Interviewer: The target is the growth inhibitor PemK, from Hyphomicrobiales.

Its sequence: MKRGDVVIVAAQGEHGKPRPALVVQNDLIDDVDTTLVCLITTSTEISAAFRLAVAPNASNGLVDHSHVMLDKTTMVLRRKCRAVVGRLSDAQMADVDLRLAFVLGLGG

The starting antibody Fv: VH: QVQLVQSGAEVKKPGSSVKVSCKASGGDFSIYQYSWVRQAPGQGLEYLGYIYPVMGKDRYNQKFKGRVTITADKSTSTAYMELSSLRSEDTAVYYCARVEFDPGILDPVFYWGQGTMVTVSS VL: DVVMTQSPLSLPVTLGQPASISCRSSQSLFGSDGETYLYWFQQRPGQSPRRLIYKVSNRDSGVPDRFSGSGSGTDFTLKISRVEAEDVGVYYCMQGLTTIFTFGQGTKLEIK

Backbone model:
Amino acid sequence: MKRGDVVIVAAQGEHGKPRPALVVQNDLIDDVDTTLVCLITTSTEISAAFRLAVAPNASNGLVDHSHVMLDKTTMVLRRKCRAVVGRLSDAQMADVDLRLAFVLGLGG
Amino acid sequence: QVQLVQSGAEVKKPGSSVKVSCKASGGDFSIYQYSWVRQAPGQGLEYLGYIYPVMGKDRYNQKFKGRVTITADKSTSTAYMELSSLRSEDTAVYYCARVEFDPGILDPVFYWGQGTMVTVSS
Amino acid sequence: DVVMTQSPLSLPVTLGQPASISCRSSQSLFGSDGETYLYWFQQRPGQSPRRLIYKVSNRDSGVPDRFSGSGSGTDFTLKISRVEAEDVGVYYCMQGLTTIFTFGQGTKLEIK
């Protein structure tokens, strides 16, 4: 499981559905039982500046037009990441880096 | 080792339905995509659709206009493809394929079943 | 639907000689993510299809280096530098830009 991978995060509780998420944790941080992810949604919320639109394709393992929620970085247990189903391209991850830096106030 | 074993050949009459099974072994059944592809005699490959059990998602080629249904049974590690309202043009070998992300090449790979011949004749 | 068109549909080749197969798509296979979603498959007689090339030019594991892929946008080529007896079969291009894949008609390669 590497930064840029699209993973399926296990459902929380009996009512939660498994959800796709983008791994954003630095690969050098591998001695902990958690990882940082941005959840991926099919919701059409208007907050486009903090969300990266992703078309589903053979490489990313997504099934619907989706958005990476870069404004909602979440810690999850590595055991809750059931599968690596794909990954984003290097070009998309460069865009992710810029948006995360903006959201986190980095660069000043 | 990935192994996909499909059900045996079938002969069907026009207007009936066929359900082909694909039993998977190797790995966790629910986390992979299971695709169905057919090949009519002397013809090319045609993609029917897939199921993604862990996400509870299925998708279909619009060409079949709701005649195809793809399902999965996690308890038996088996994917199914059902084609209804059969026509003579549906005579083909039907393949299942497990599609999984390969972290080494950073792209999906296909593991194919042996194929199931379905013959539709009056 | 993305239509994939192959040429030629039949390709008799002398052993040891090169072979070339063209594939054209009805729309660009260049994704908004910067990748190009063109794949090549080989189907030997009586066998299931086998992927040879992913994303235009990358050889799959165990694929001999006599196979190479090239192209961009809508025009793609599979080349075999020196055809061997085990290369007999049907070759398909496939697009993976959409979640429902589409295949070319196939090119039957035969030894003459």

All structures and binding outcomes here are computational predictions, and none has been measured.

The first trial combines I31V in the heavy chain (HC) with G34K in the light chain (LC), numbering each chain sequentially. What happens?

Designer: The pair is predicted to strengthen binding greatly and gives the new working design. In CDR-H1, the smaller valine keeps the isoleucine's contact with target A83 and also meets target R82. In CDR-L1, the glycine has no lasting contact, whereas the lysine reaches target A91. HC V54, M55 and P108 also gain contacts with target P18, P20 and S59, respectively. This suggests a closer overall fit, though neither substitution can be credited alone.

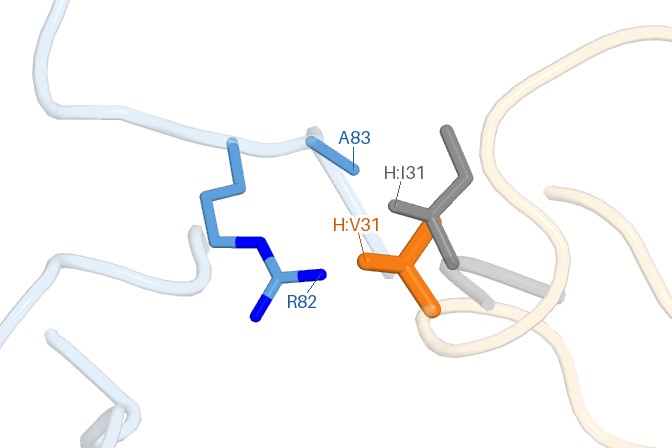
HC I31V beside target R82 and A83, with the old side chain in gray, the new one in orange and target residues in blue. Each close-up shows one of several predicted models, with close polar atoms joined by dashes; some don't hold up in repeat predictions, and the text doesn't count them.

Interviewer: What does LC Y37L do?

Designer: It makes a far poorer predicted binder and is dropped. This CDR-L1 tyrosine both rests against target N57 and hydrogen-bonds to it. Leucine still touches the asparagine but has no hydroxyl, so the missing bond is a likely cause, perhaps along with the loss of the broad ring.

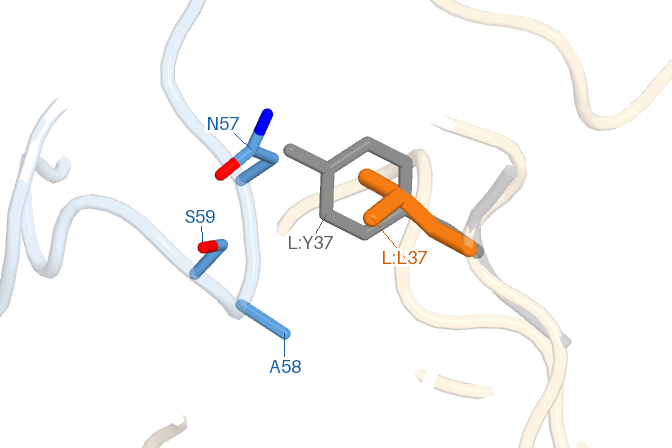
LC Y37L with target N57, A58 and S59.

Interviewer: And HC Y52K, in CDR-H2?

Designer: That is predicted to be beneficial, and it joins the working design. Like the tyrosine, the lysine hydrogen-bonds to the backbone of target G61 and lies against target V63. It gives up target V85, and HC M55 loses target P20. A charged amine may be a better partner for a backbone carbonyl, but the contacts alone do not explain the gain.

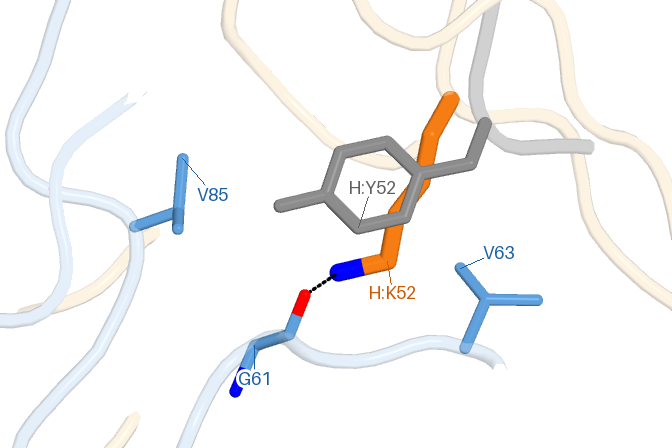
HC Y52K with target G61, V63 and V85.

Interviewer: How does HC V54I/P103R fare?

Designer: It is a better predicted binder, so both substitutions are carried forward. At HC 54, isoleucine covers the same target residues as valine, I8 and R82. In CDR-H3, the proline has no stable partner, while the arginine lies along target K2 and forms a salt bridge with target D5, despite sitting near the positive target R87. The bridge is a tempting explanation, but the extra bulk at HC 54 could matter too.

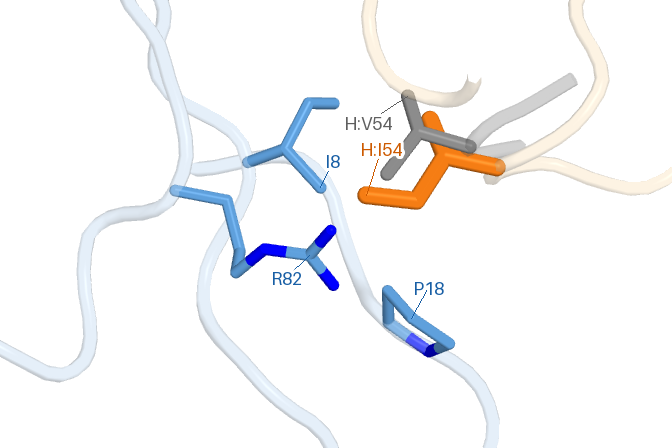
HC V54I with target I8, P18 and R82.

Interviewer: What about HC R59Y/LC Y39H?

Designer: This variant is much less likely to bind, by the model, and is set aside. In the working design, HC R59 contacts target V63 and pairs with the negative target D64, while LC Y39 touches target A58. The variant cannot be placed reliably on the target, so its contacts are unknown. Removing the salt bridge plausibly hurts, although the histidine may share the blame.

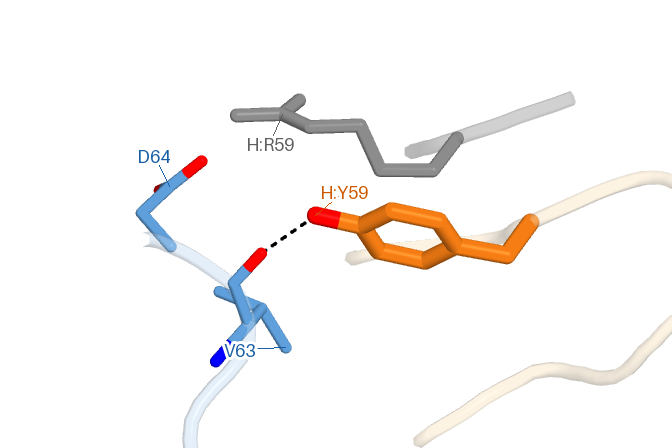
HC R59Y with target V63 and D64.

Interviewer: HC V31I puts the starting residue back. What follows?

Designer: It is predicted to be neutral, and the working design keeps valine. Either branched side chain sits against target A83, so the extra carbon seems unimportant. That points toward LC G34K as the source of the first trial's gain, though the surrounding sequence has since changed.

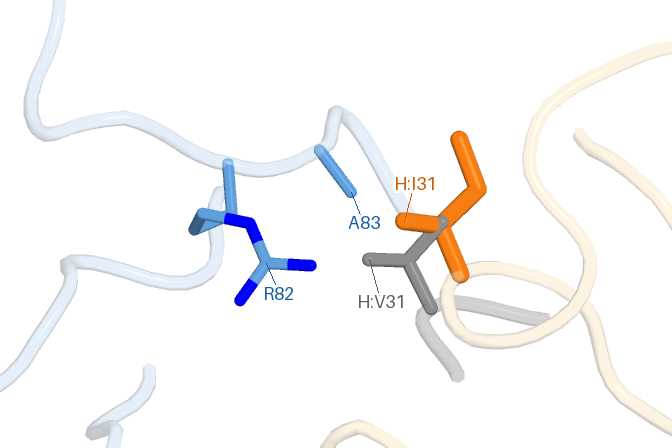
HC V31I with target R82 and A83.

Interviewer: What comes of HC R59G/LC D33E?

Designer: The combination is predicted to weaken binding severely, so neither is kept. Glycine removes the side chain that engages target V63 and D64. LC D33 normally hydrogen-bonds to target N57, makes a backbone hydrogen bond with target S89, and nestles against target S89 and Q92. Glutamate preserves its charge but lengthens it. No dependable binding arrangement emerges for this variant. Both trials replacing HC R59 suggest that the arginine matters, but each includes another substitution.

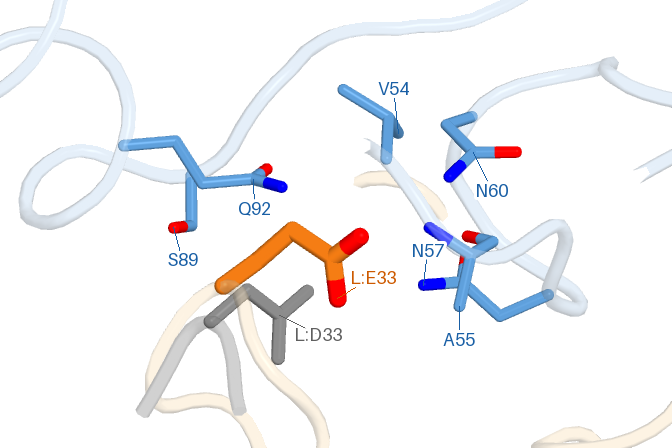
LC D33E, overlaid on the earlier design's pose, with nearby target residues including N57, S89 and Q92.

Interviewer: And HC D28Y/K52I?

Designer: It is a much poorer predicted binder, and the working design stands. Tyrosine cannot reproduce the salt bridge from HC D28 to target R82. Isoleucine might still cover target V63, but its side chain cannot donate the lysine's hydrogen bond to target G61. Either loss could be responsible, and the modelled complex is too uncertain to show what the new residues do.

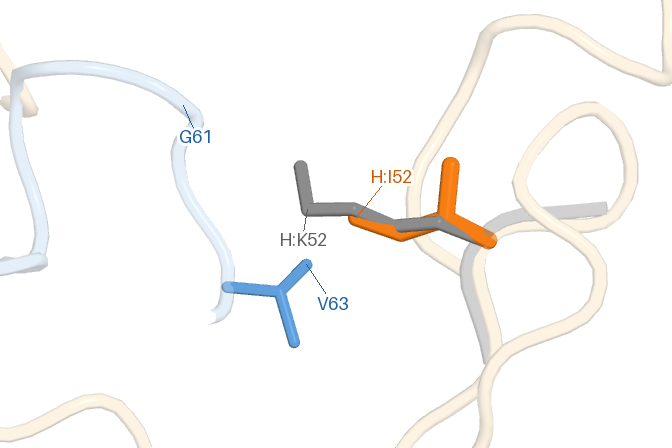
HC K52I, overlaid on the earlier design's pose, with target G61 and V63.

Interviewer: What does LC D33S do on its own?

Designer: Predicted binding is essentially unchanged, and aspartate stays. Serine retains the backbone hydrogen bond with target S89 and the contact with target Q92, but loses the bond to target N57. Nearby, LC Y39 takes over from LC K55 in bonding to target S59. So neither the negative charge at LC 33 nor its bond to the asparagine appears essential.

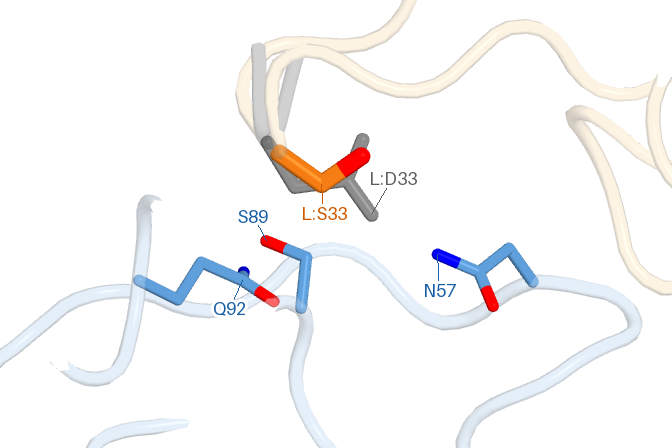
LC D33S with target N57, S89 and Q92.

Interviewer: HC D107L/LC G96Y changes both CDR3 loops. How does it compare?

Designer: It is predicted to be strongly deleterious and is not adopted. HC D107 hydrogen-bonds to target S59, which the nonpolar leucine only grazes. LC G96 makes a backbone-to-backbone hydrogen bond with target A58, and tyrosine replaces that with simple packing. HC P108 and LC Y39 also lose contacts with this target loop. It seems to need close polar pairing that added bulk cannot replace, though the two effects cannot be separated.

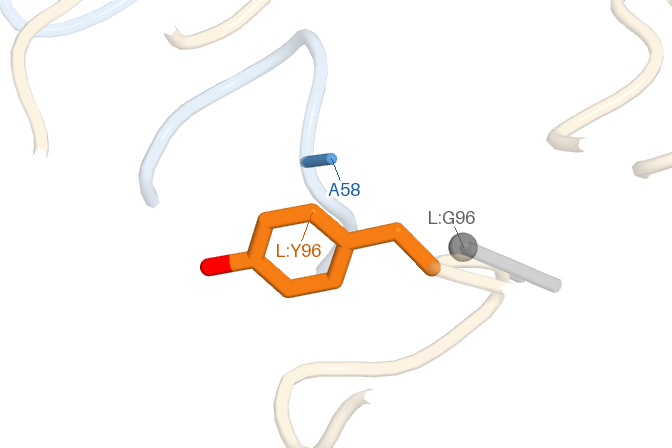
LC G96Y with target A58.

Interviewer: What is the result for HC R103K/LC D33E?

Designer: By the model, binding becomes far less likely, so the working design is unchanged. The lysine touches target V84 in place of the arginine's partners, target K2 and D5. The glutamate keeps the hydrogen bonds with target N57 and S89 but no longer packs against that serine, and LC T99 loses target N57. Both substitutions conserve charge, so side-chain length or shape may be at fault, but this trial cannot say where.

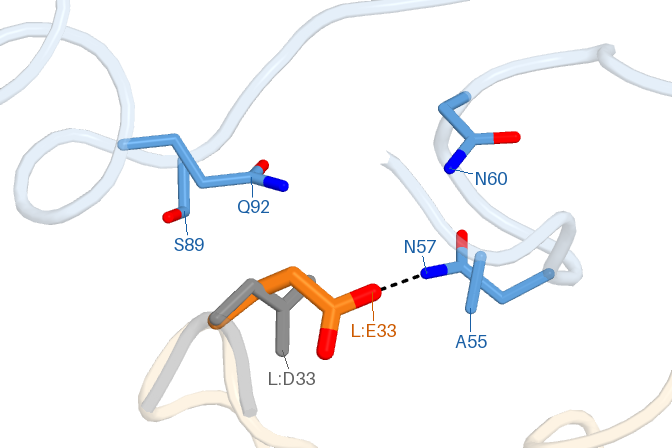
LC D33E with target A55, N57, N60, S89 and Q92.

Interviewer: How about HC Y50R/LC T99V?

Designer: A large loss of binding is predicted, and both are discarded. The HC Y50 ring rests on target V63, whereas arginine merely brushes target L62 and V63, bringing a charge to a nonpolar patch. In CDR-L3, valine keeps the threonine's contact with target P56, but it lacks the hydroxyl and loses target N57. Either mismatch could contribute.

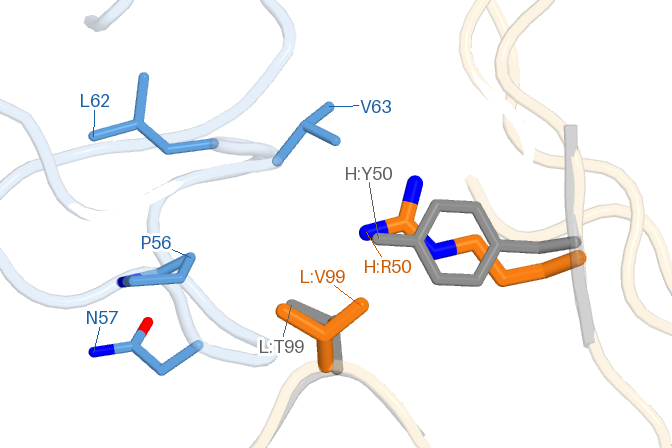
LC T99V and HC Y50R with target P56, N57, L62 and V63.

Interviewer: And HC Y50W/P108Y?

Designer: That pair is predicted to weaken binding sharply and is left behind. Tryptophan maintains the contact with target V63. At HC 108, proline fits against target A58 and S59, while tyrosine keeps only the alanine. Further off, HC S30 loses its hydrogen bond to target R82, and HC R59 and R103 lose packing with target V63 and K2, respectively. The larger rings may shift the whole interface, or CDR-H3 may need proline's rigidity.

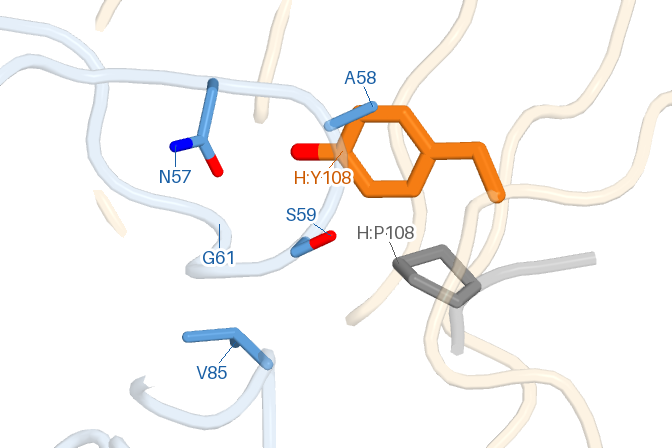
HC P108Y with target N57, A58, S59, G61 and V85.

Interviewer: What happens with HC V31I/R103Q?

Designer: It is neither a better nor a poorer predicted binder, so the working design remains. Isoleucine again meets target A83, as valine does. Glutamine only skims target M1, D5 and V84, giving up the salt bridge but also removing the positive charge near target R87. Those effects may cancel, or the bridge may simply contribute little.

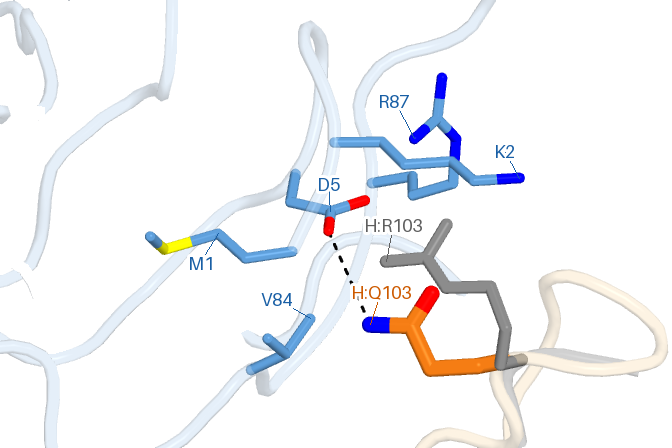
HC R103Q with target M1, K2, D5, V84 and R87.

Interviewer: How does HC I54L/R103K compare?

Designer: It is predicted to be neutral and is not carried forward. Leucine keeps the isoleucine's contacts with target I8 and R82 and adds target P18. The lysine, unlike the arginine, finds no consistent partner. Since HC R103K is tolerated here, LC D33E becomes the likelier culprit in their earlier pairing, unless the leucine is compensating.

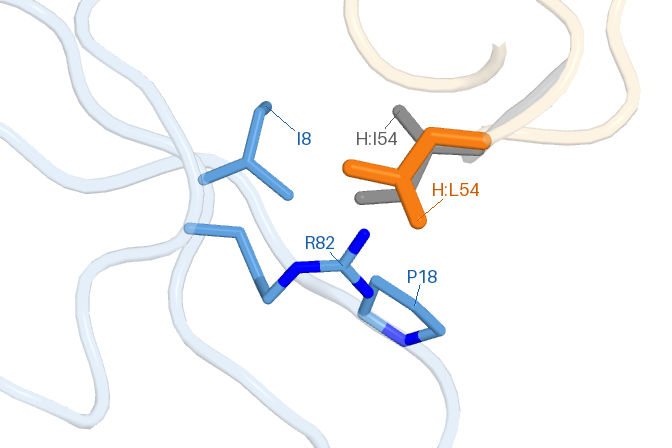
HC I54L with target I8, P18 and R82.

Interviewer: Which design ranks highest overall?

Designer: The one carrying HC I31V/Y52K/V54I/P103R and LC G34K. It is a far better predicted binder than the start, with a confidently modelled interface.

Its sequence: VH: QVQLVQSGAEVKKPGSSVKVSCKASGGDFSVYQYSWVRQAPGQGLEYLGYIKPIMGKDRYNQKFKGRVTITADKSTSTAYMELSSLRSEDTAVYYCARVEFDRGILDPVFYWGQGTMVTVSS VL: DVVMTQSPLSLPVTLGQPASISCRSSQSLFGSDKETYLYWFQQRPGQSPRRLIYKVSNRDSGVPDRFSGSGSGTDFTLKISRVEAEDVGVYYCMQGLTTIFTFGQGTKLEIK

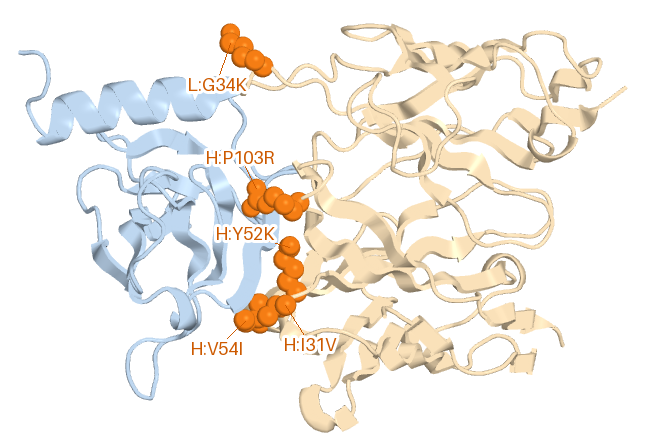
The whole final complex, with the target in pale blue, the binder in pale orange and side chains that differ from the start as orange spheres.

Interviewer: What does this target want from a binder?

Designer: The predictions favor close pairing with the target loop from P56 to S59: hydrogen bonds from LC Y37, HC D107 and the backbone of LC G96, with compact packing from HC P108 and LC T99. The evidence is clearest for LC Y37, since the others change only in pairs.

Around target G61, V63 and D64, they favor tyrosine at HC 50 and long, positive side chains at HC 52 and 59. Target R82 appears to suit an acidic HC 28, and lysine at LC 34 probably helps by reaching target A91. Medium-sized hydrophobic residues fit HC 31 and 54, a short polar one fits LC 33, and HC 103 looks tolerant. HC F101 covers target V84 through R87, but its importance is untested.

The predictions argue against stripping hydrogen-bonding groups from LC 37 or HC 107 and removing the charged partners of target D64 and R82. They also disfavor designs with a charge at HC 50, a longer acid at LC 33, or large rings at LC 96 and HC 108.